Scientist: A loop phenylalanine sits beside an isoleucine at this site on the Tox-PL-2 domain-containing protein from Cyanophyceae. The target sequence, possibly a single domain, is: MSSNDPVFPEVVRIASGFGIFDCIPCARAIKEFLVERGVQGKHIKLDTGSQDPLYGRIYDDSVGELISTTGHHEAVVVEIEGEEIVVDNIHPEGILRSVWMQNLYSPILEVGRKFQITEQMF

The starting design, a helical minibinder of 69 residues, is: QSEEERRRMIRVLQRFLRKVEKRYRELQRELAEAEAAGNPKAAASIQRELREYQALREVIKSRLRELQA

Folding the sequences together gives this model.
């Protein structure tokens, strides 16, 4: 998808309508819009695998915010000019996937665990 | 090995607590601003965030007490 494609500005507008803990409805709304427009993407689900009150939290260091109280986060990835761009309720303007991953933090990382990541093409 | 791992975790949690407490103080200021501006939607959203940050602070502090006992 080109950065000049009018589809991406609408994705930004959709994502901007969701609050900090609304990752699931945000990802669903973006996915539904892209599917309706025939634009391919990825639905990413990320999970700590823990319900522990400390370890089961997700923090985004780029915005200094706790973004998940359940240990679960969702986002949509679109390709723009050969780059994978993530859009979620935290970064409605889009962010490089590699940068997005580097900014995500949970105490699970300090004990040698990794985020559990699944993605589904759509 | 075990003792070194405990000391490392204490340092990690103290660093994390500083980040959490910094954001907590920022949210308190934002709440005061939203209330002064008469913006009840913003105030309610910030209050929800504050409750989550307060809970997280207490979990980190409790874990630190256990490790430092």
């Amino acid at each position: 998808m080109s950065s000049n494609d009018p589809v991406f500005p609408e994705v930004v507008r959709i994502a901007s309508g969701f609050g900090i803990f609304d990752c699931i409805p945000c990802a669903r709304a973006i996915k539904e819009f892209l599917v309706e427009r025939g634009v391919q993407g990825k639905h990413i689900k990320l999970d700590t695998g823990s319900q522990d009150p400390l370890y089961g939290r997700i923090y985004d260091d780029s915005v200094g915010e706790l973004i998940s109280t359940t240990g679960h986060h969702e986002a949509v990835v679109v390709e723009i000019e050969g780059e994978e761009i993530v859009v979620d309720n935290i970064h409605p303007e889009g962010i490089l996937r590699s940068v997005w991953m580097q900014n995500l933090y949970s105490p699970i990382l300090e004990v040698g665990r990794k985020f559990q990541i699944t993605e589904q093409m759509f | 090995q075990s003792e070194e791992e405990r000391r490392r975790m204490i340092r990690v949690l103290q660093r994390f607590l500083r980040k959490v407490e910094k954001r907590y103080r920022e949210l308190q200021r934002e709440l005061a601003e939203a209330e002064a501006a008469g913006n009840p939607k913003a105030a309610a959203s910030i209050q929800r965030e504050l409750r989550e940050y307060q809970a997280l602070r207490e979990v980190i502090k409790s874990r630190l007490r256990e490790l430092q006992a």

Colleague: However plausible they look, the structures and binding outcomes here are all computed, not measured. Each round makes replacements in the best design so far, the parent, and is judged against it.

Scientist: The first is E52R. Binder Glu52, on helix 2, rests against target Phe21 and Thr69. Does the variant hold the target more tightly?

Colleague: Seemingly not; its predicted grip loosens. It has no reliable placement on the target, so its contacts are unknown. A longer, positive side chain may be unwelcome near target Arg57.

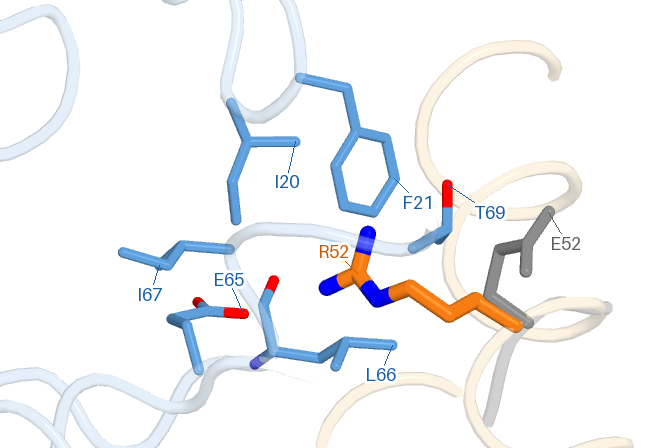
E52R overlaid on the parent's pose, with the old side chain gray, the new one orange, and target residues including Phe21 and Thr69 blue. The close-ups each come from a single predicted structure, whose polar contacts are dashed; the discussion ignores those that don't recur across predictions.

Scientist: N39D changes a binder loop residue with no lasting target contact. Is it worse at binding than the parent?

Colleague: No, they're predicted to be comparable, so the parent stays. Asp39 makes no steady contact either. Elsewhere, binder Met9 settles against target Tyr55 and binder Ile60 against target Leu54, without evident benefit.

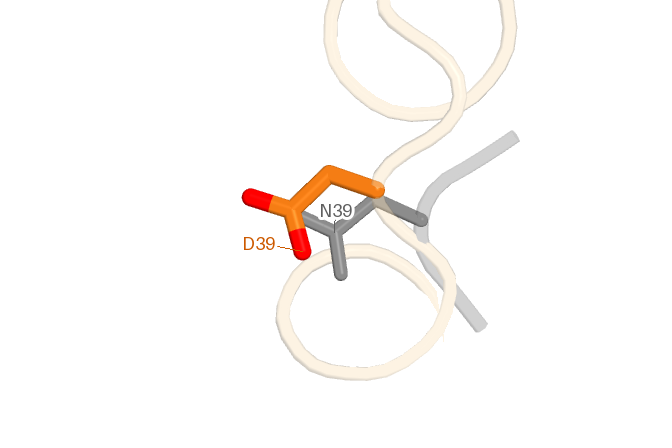
N39D, with no target residue near enough to draw.

Scientist: In L13E+E49F, binder Leu13 on helix 1 touches target Leu54, while Glu49 on helix 2 touches target Ile20 and lies near the like charge of target Glu65. Harmful or helpful?

Colleague: Harmful, the prediction suggests, and the binding position becomes uncertain. Putting a charge against Leu54 could be costly, but the two effects can't be separated.

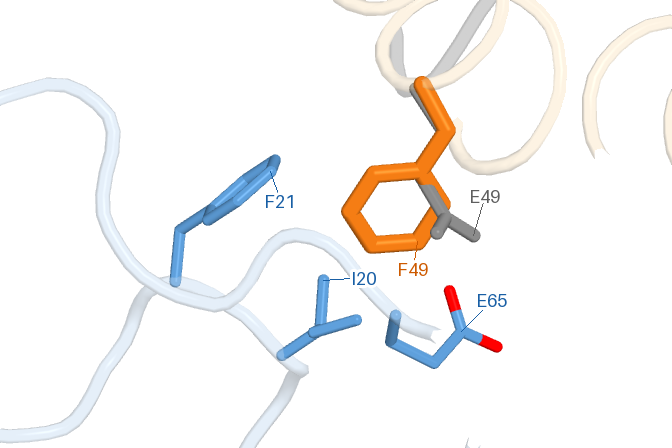
E49F overlaid on the parent's pose, near target Ile20, Phe21 and Glu65.

Scientist: V12I+K19Q alters helix 1, where Val12 meets target Glu110, and Lys19 lies against target Tyr59 and forms a salt bridge with target Asp61. Would it be worth keeping?

Colleague: No, predicted binding declines, and no dependable arrangement emerges. Neutral glutamine can't preserve the salt bridge, though isoleucine's extra bulk might also matter.

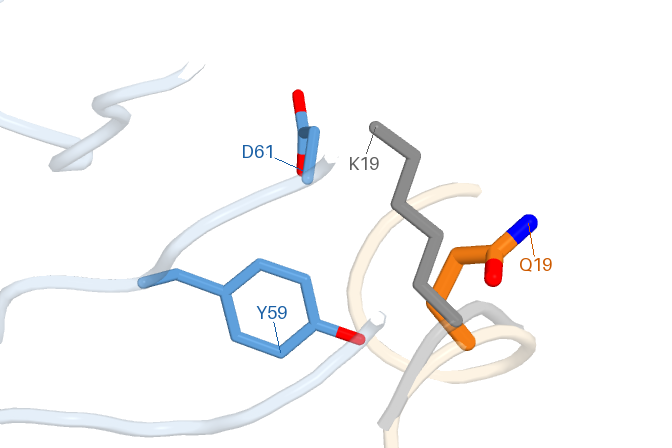
K19Q overlaid on the parent's pose, near target Tyr59 and Asp61.

Scientist: Binder Tyr53, on helix 2, leans on target Leu66 and hydrogen bonds to its backbone. Briefly: Y53T and binding?

Colleague: Impairs it, by prediction, leaving the pose unclear. Threonine has a hydroxyl too, but is probably too short to reach that backbone.

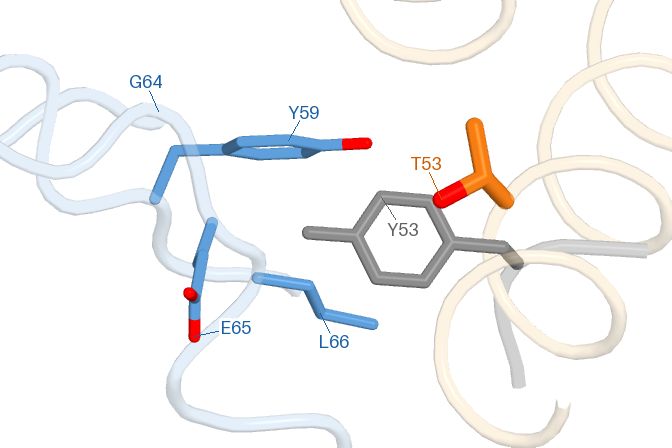
Y53T with target Tyr59, Gly64, Glu65 and Leu66.

Scientist: Y53L puts leucine at that same contact with target Leu66. Does this variant hold on more tightly?

Colleague: Seemingly not; the modelled grip weakens, with no trustworthy placement. Leucine is hydrophobic but its side chain can't hydrogen bond, which suggests that greasiness alone isn't enough here.

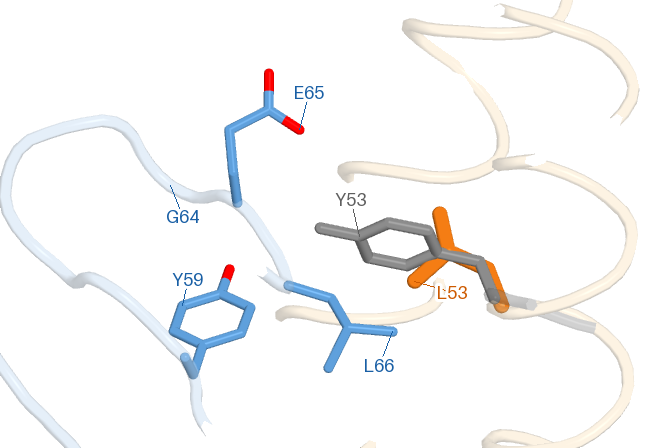
Y53L overlaid on the parent's pose, near target Glu65 and Leu66.

Scientist: Y53D exchanges the same tyrosine for aspartate. Is that worse at binding than the parent?

Colleague: Yes, it's predicted to be worse, and its position is unresolved. Charge near target Glu65 may hurt, but the simplest reading of all three replacements is that this spot suits a ring with a hydroxyl at its tip.

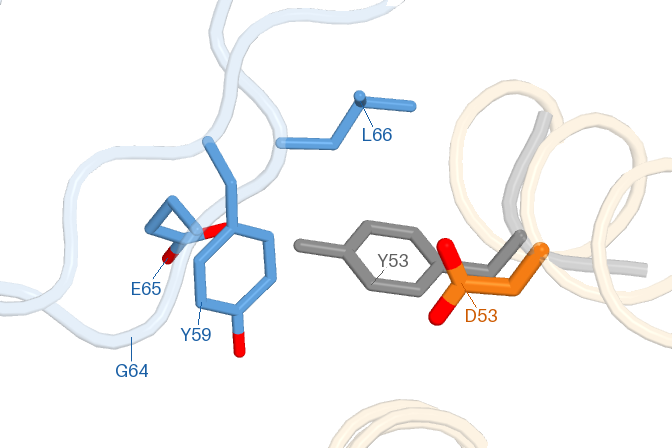
Y53D overlaid on the parent's pose, near target Glu65 and Leu66.

Scientist: In L13F+F16V, binder Leu13 touches target Leu54, and Phe16, a turn along helix 1, nestles among target Leu54, Tyr59, Tyr105 and Pro107. Harmful or helpful?

Colleague: Harmful, apparently, and the computed complex is uncertain. Valine probably underfills the space Phe16 occupies, while a ring at 13 might crowd Leu54. Either could be responsible.

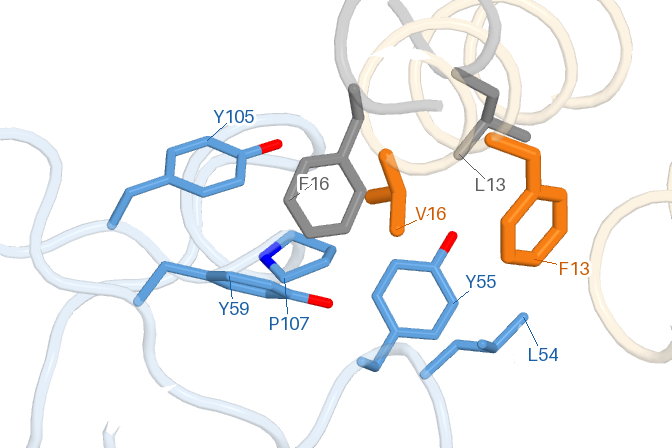
L13F+F16V with target Leu54, Tyr55, Tyr59, Tyr105 and Pro107.

Scientist: K19A changes only the binder lysine that meets target Tyr59 and Asp61. Would it be worth adopting?

Colleague: No, binding is expected to decline, and the binder finds no clear seat. This isolates Lys19, which likely contributes through its charged tip at Asp61, its carbon chain along Tyr59, or both.

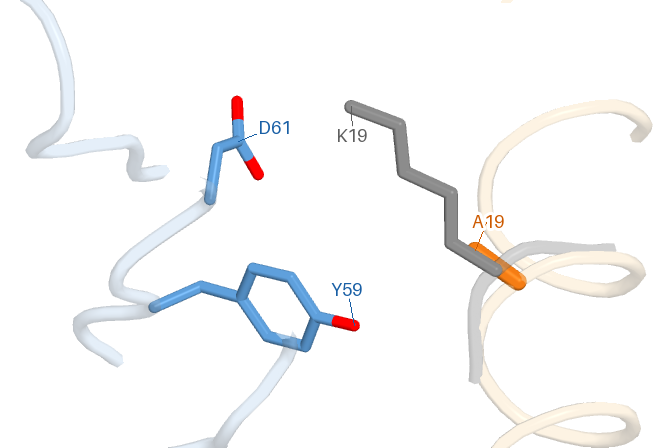
K19A overlaid on the parent's pose, near target Tyr59 and Asp61.

Scientist: Binder Arg8, on helix 1, forms a salt bridge with target Glu110 and hydrogen bonds to its backbone. Binder Glu52 touches target Phe21 and Thr69. Briefly: R8K+E52L and binding?

Colleague: Impairs it in the prediction, and the new contacts can't be trusted. Lysine keeps the charge but may not engage side chain and backbone together as arginine's broad tip does. Leucine at 52 could share the blame.

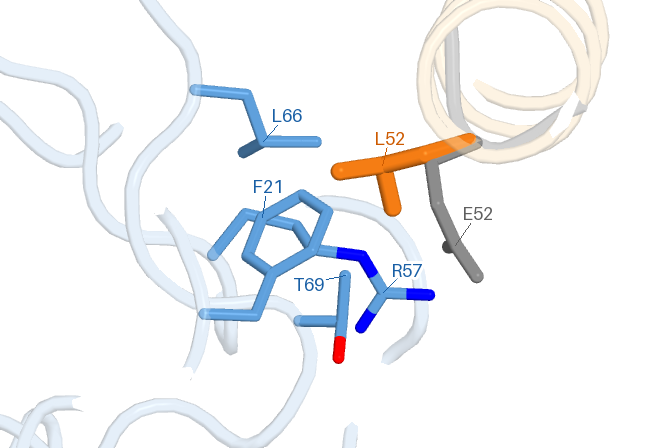
E52L overlaid on the parent's pose, near target Phe21, Arg57, Leu66 and Thr69.

Scientist: V12H+K19F returns to the binder valine beside target Glu110 and the lysine paired with target Asp61. Does it hold on more tightly?

Colleague: Seemingly not; its computed grip loosens and its placement is doubtful. Phenylalanine can't form the salt bridge, which fits the other results at 19, although histidine's part is unknown. The starting design is still the parent.

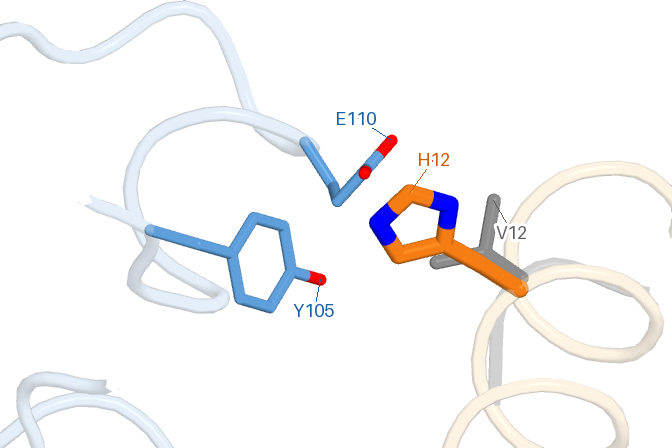
V12H overlaid on the parent's pose, near target Tyr105 and Glu110.

Scientist: In M9F+A55S, binder Met9 on helix 1 only grazes target Tyr55, Glu110 and Val111, and Ala55 on helix 2 has no steady partner. Is this worse at binding than the parent?

Colleague: No, it's predicted to be better, and becomes the parent. Phe9 sits against the residues methionine grazed, and Ser55 hydrogen bonds to target Arg57, though binder Phe16 loses touch with target Leu54. The gain could come from a rigid ring filling loose space, the new hydrogen bond, or both.

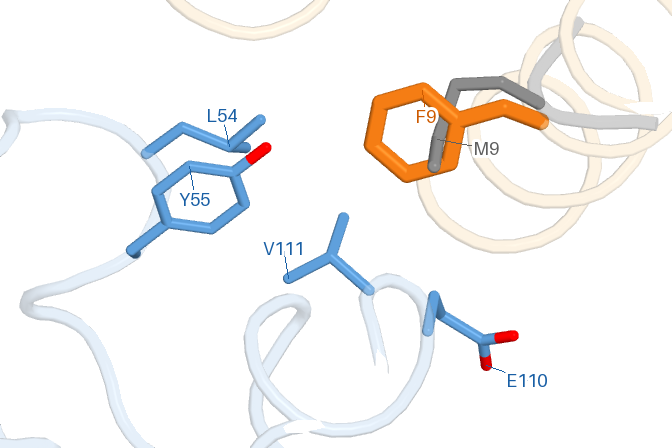
M9F with target Leu54, Tyr55, Glu110 and Val111.

Scientist: K19H+E49H replaces the binder lysine at target Tyr59 and Asp61, and the glutamate by target Ile20 and Glu65. Harmful or helpful?

Colleague: Very harmful, apparently: predicted binding falls sharply, with no credible pose. Histidine is shorter than lysine and mostly neutral, so the lost salt bridge is again a suspect, but His49 may contribute.

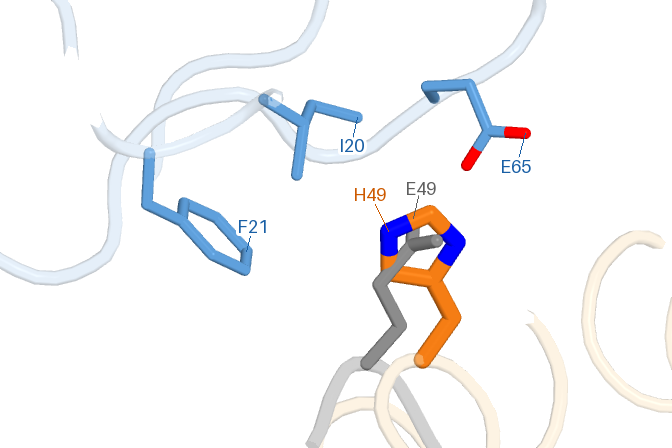
E49H with target Ile20, Phe21 and Glu65.

Scientist: R7Q changes binder Arg7, on helix 1, which has no persistent target contact. Would it be worth keeping?

Colleague: No, modelled binding declines, so Arg7 stays. Gln7 has no steady partner either, and the contacts don't explain the result.

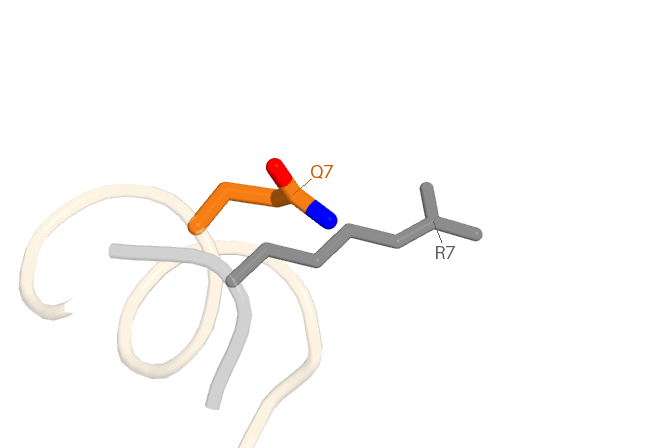
R7Q, with no target residue near enough to draw.

Scientist: Binder Glu35, on helix 1, makes no regular contact, while Ser55 hydrogen bonds to target Arg57. Briefly: E35V+S55D and binding?

Colleague: Improves it, by prediction, and both replacements carry forward. Val35 has no stable contact, and Asp55 only brushes Arg57, without the hydrogen bond. Opposite charges may attract across that gap, but the contacts don't establish why the pair helps or which member matters.

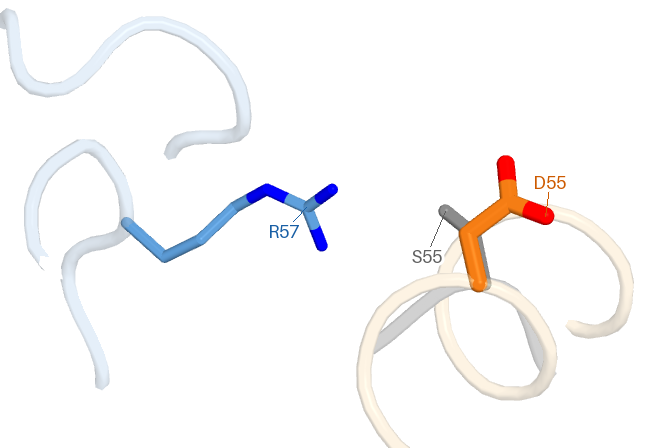
S55D with target Arg57.

Scientist: E49K reverses the charge of the binder glutamate lying against target Ile20 and close to target Glu65. Does this variant hold on more tightly?

Colleague: Seemingly yes; its predicted grip tightens, making it the new parent. Lys49 keeps the Ile20 contact and forms a salt bridge with Glu65. Turning repulsion into attraction probably outweighs binder Phe9 slipping away from target Tyr55.

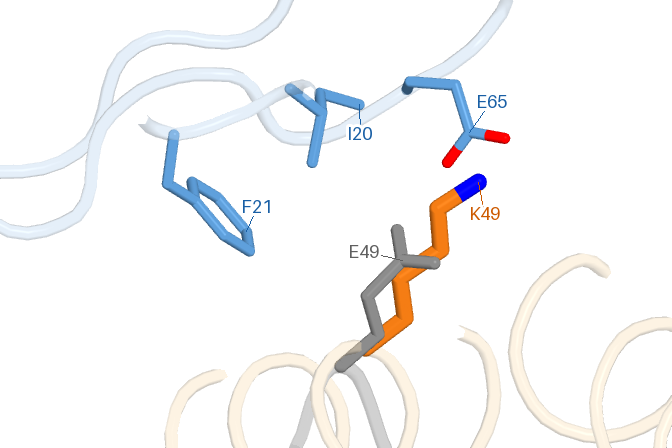
E49K with target Ile20, Phe21 and Glu65.

Scientist: K49Q replaces that lysine, which touches target Ile20 and pairs with target Glu65. Is it worse at binding than the parent?

Colleague: No, it's computed to be better, and it is kept. Gln49 hydrogen bonds to Glu65 and lies against both Ile20 and target Phe21. So a positive charge seems unnecessary: a neutral amide avoids the repulsion and may fit the hydrophobic loop more closely. Phenylalanine and histidine here came with other replacements, so neither has been judged alone.

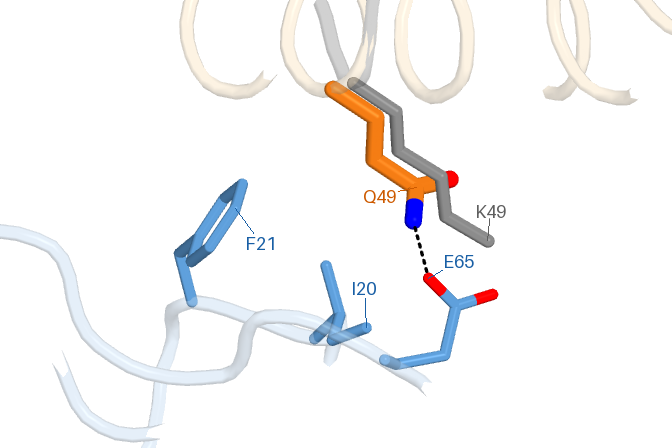
K49Q with target Ile20, Phe21 and Glu65.

Scientist: Which design comes out best overall?

Colleague: That one, which differs from the start by M9F+E35V+E49Q+A55D. It is predicted to bind far better than the starting design, with a confidently modelled interface. Its sequence is: QSEEERRRFIRVLQRFLRKVEKRYRELQRELAEAVAAGNPKAAASIQRQLREYQDLREVIKSRLRELQA

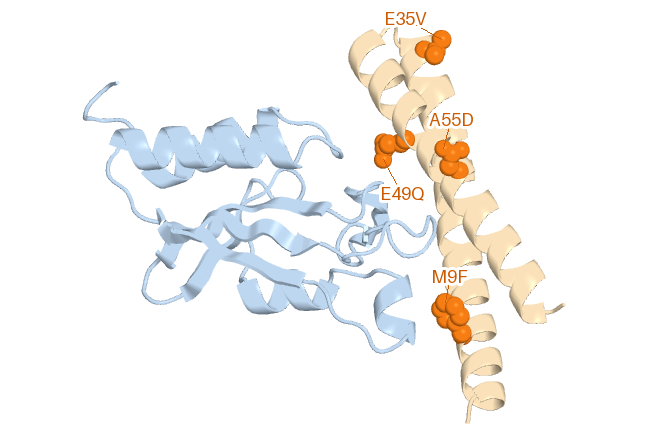
The final complex, with the target pale blue, the binder pale orange, and side chains that differ from the start as orange spheres.

Scientist: What does this target want from a binder, then?

Colleague: On helix 1, the predictions favor hydrophobic side chains flanked by positive ones. Binder Phe9 covers target Glu110 and Val111, Val12 also meets Glu110, Leu13 meets target Leu54, and Phe16 fits among target Tyr59, Tyr105 and Pro107. Around them, binder Arg8, Lys19 and Arg23 pair with target Glu110, Asp61 and Glu65 respectively. Lys19 has the clearest support, because it is the only one of these replaced alone.

On helix 2, they favor tyrosine at 53, which in the final model hydrogen bonds to target Glu65 as well as the Leu66 backbone. At 49 they favor glutamine over lysine, and lysine over glutamate. Binder Glu52 stays beside target Phe21 and Thr69, and a small polar or acidic residue at 55 seems to suit target Arg57, though that evidence, like Phe9's, comes from paired replacements. Binder Arg48, Leu56 and Val59 add packing, and Arg63 pairs with target Asp52, but no round tests them.

Scientist: And what should a binder avoid?

Colleague: The predictions disfavor smaller, nonaromatic side chains at 53, giving up the lysine at 19, arginine at 52, and a negative charge at 49 facing target Glu65. Less certainly, they argue against shrinking Phe16 or putting a charge at 13. They also favor keeping Arg7, so a residue without a steady contact isn't necessarily free to change.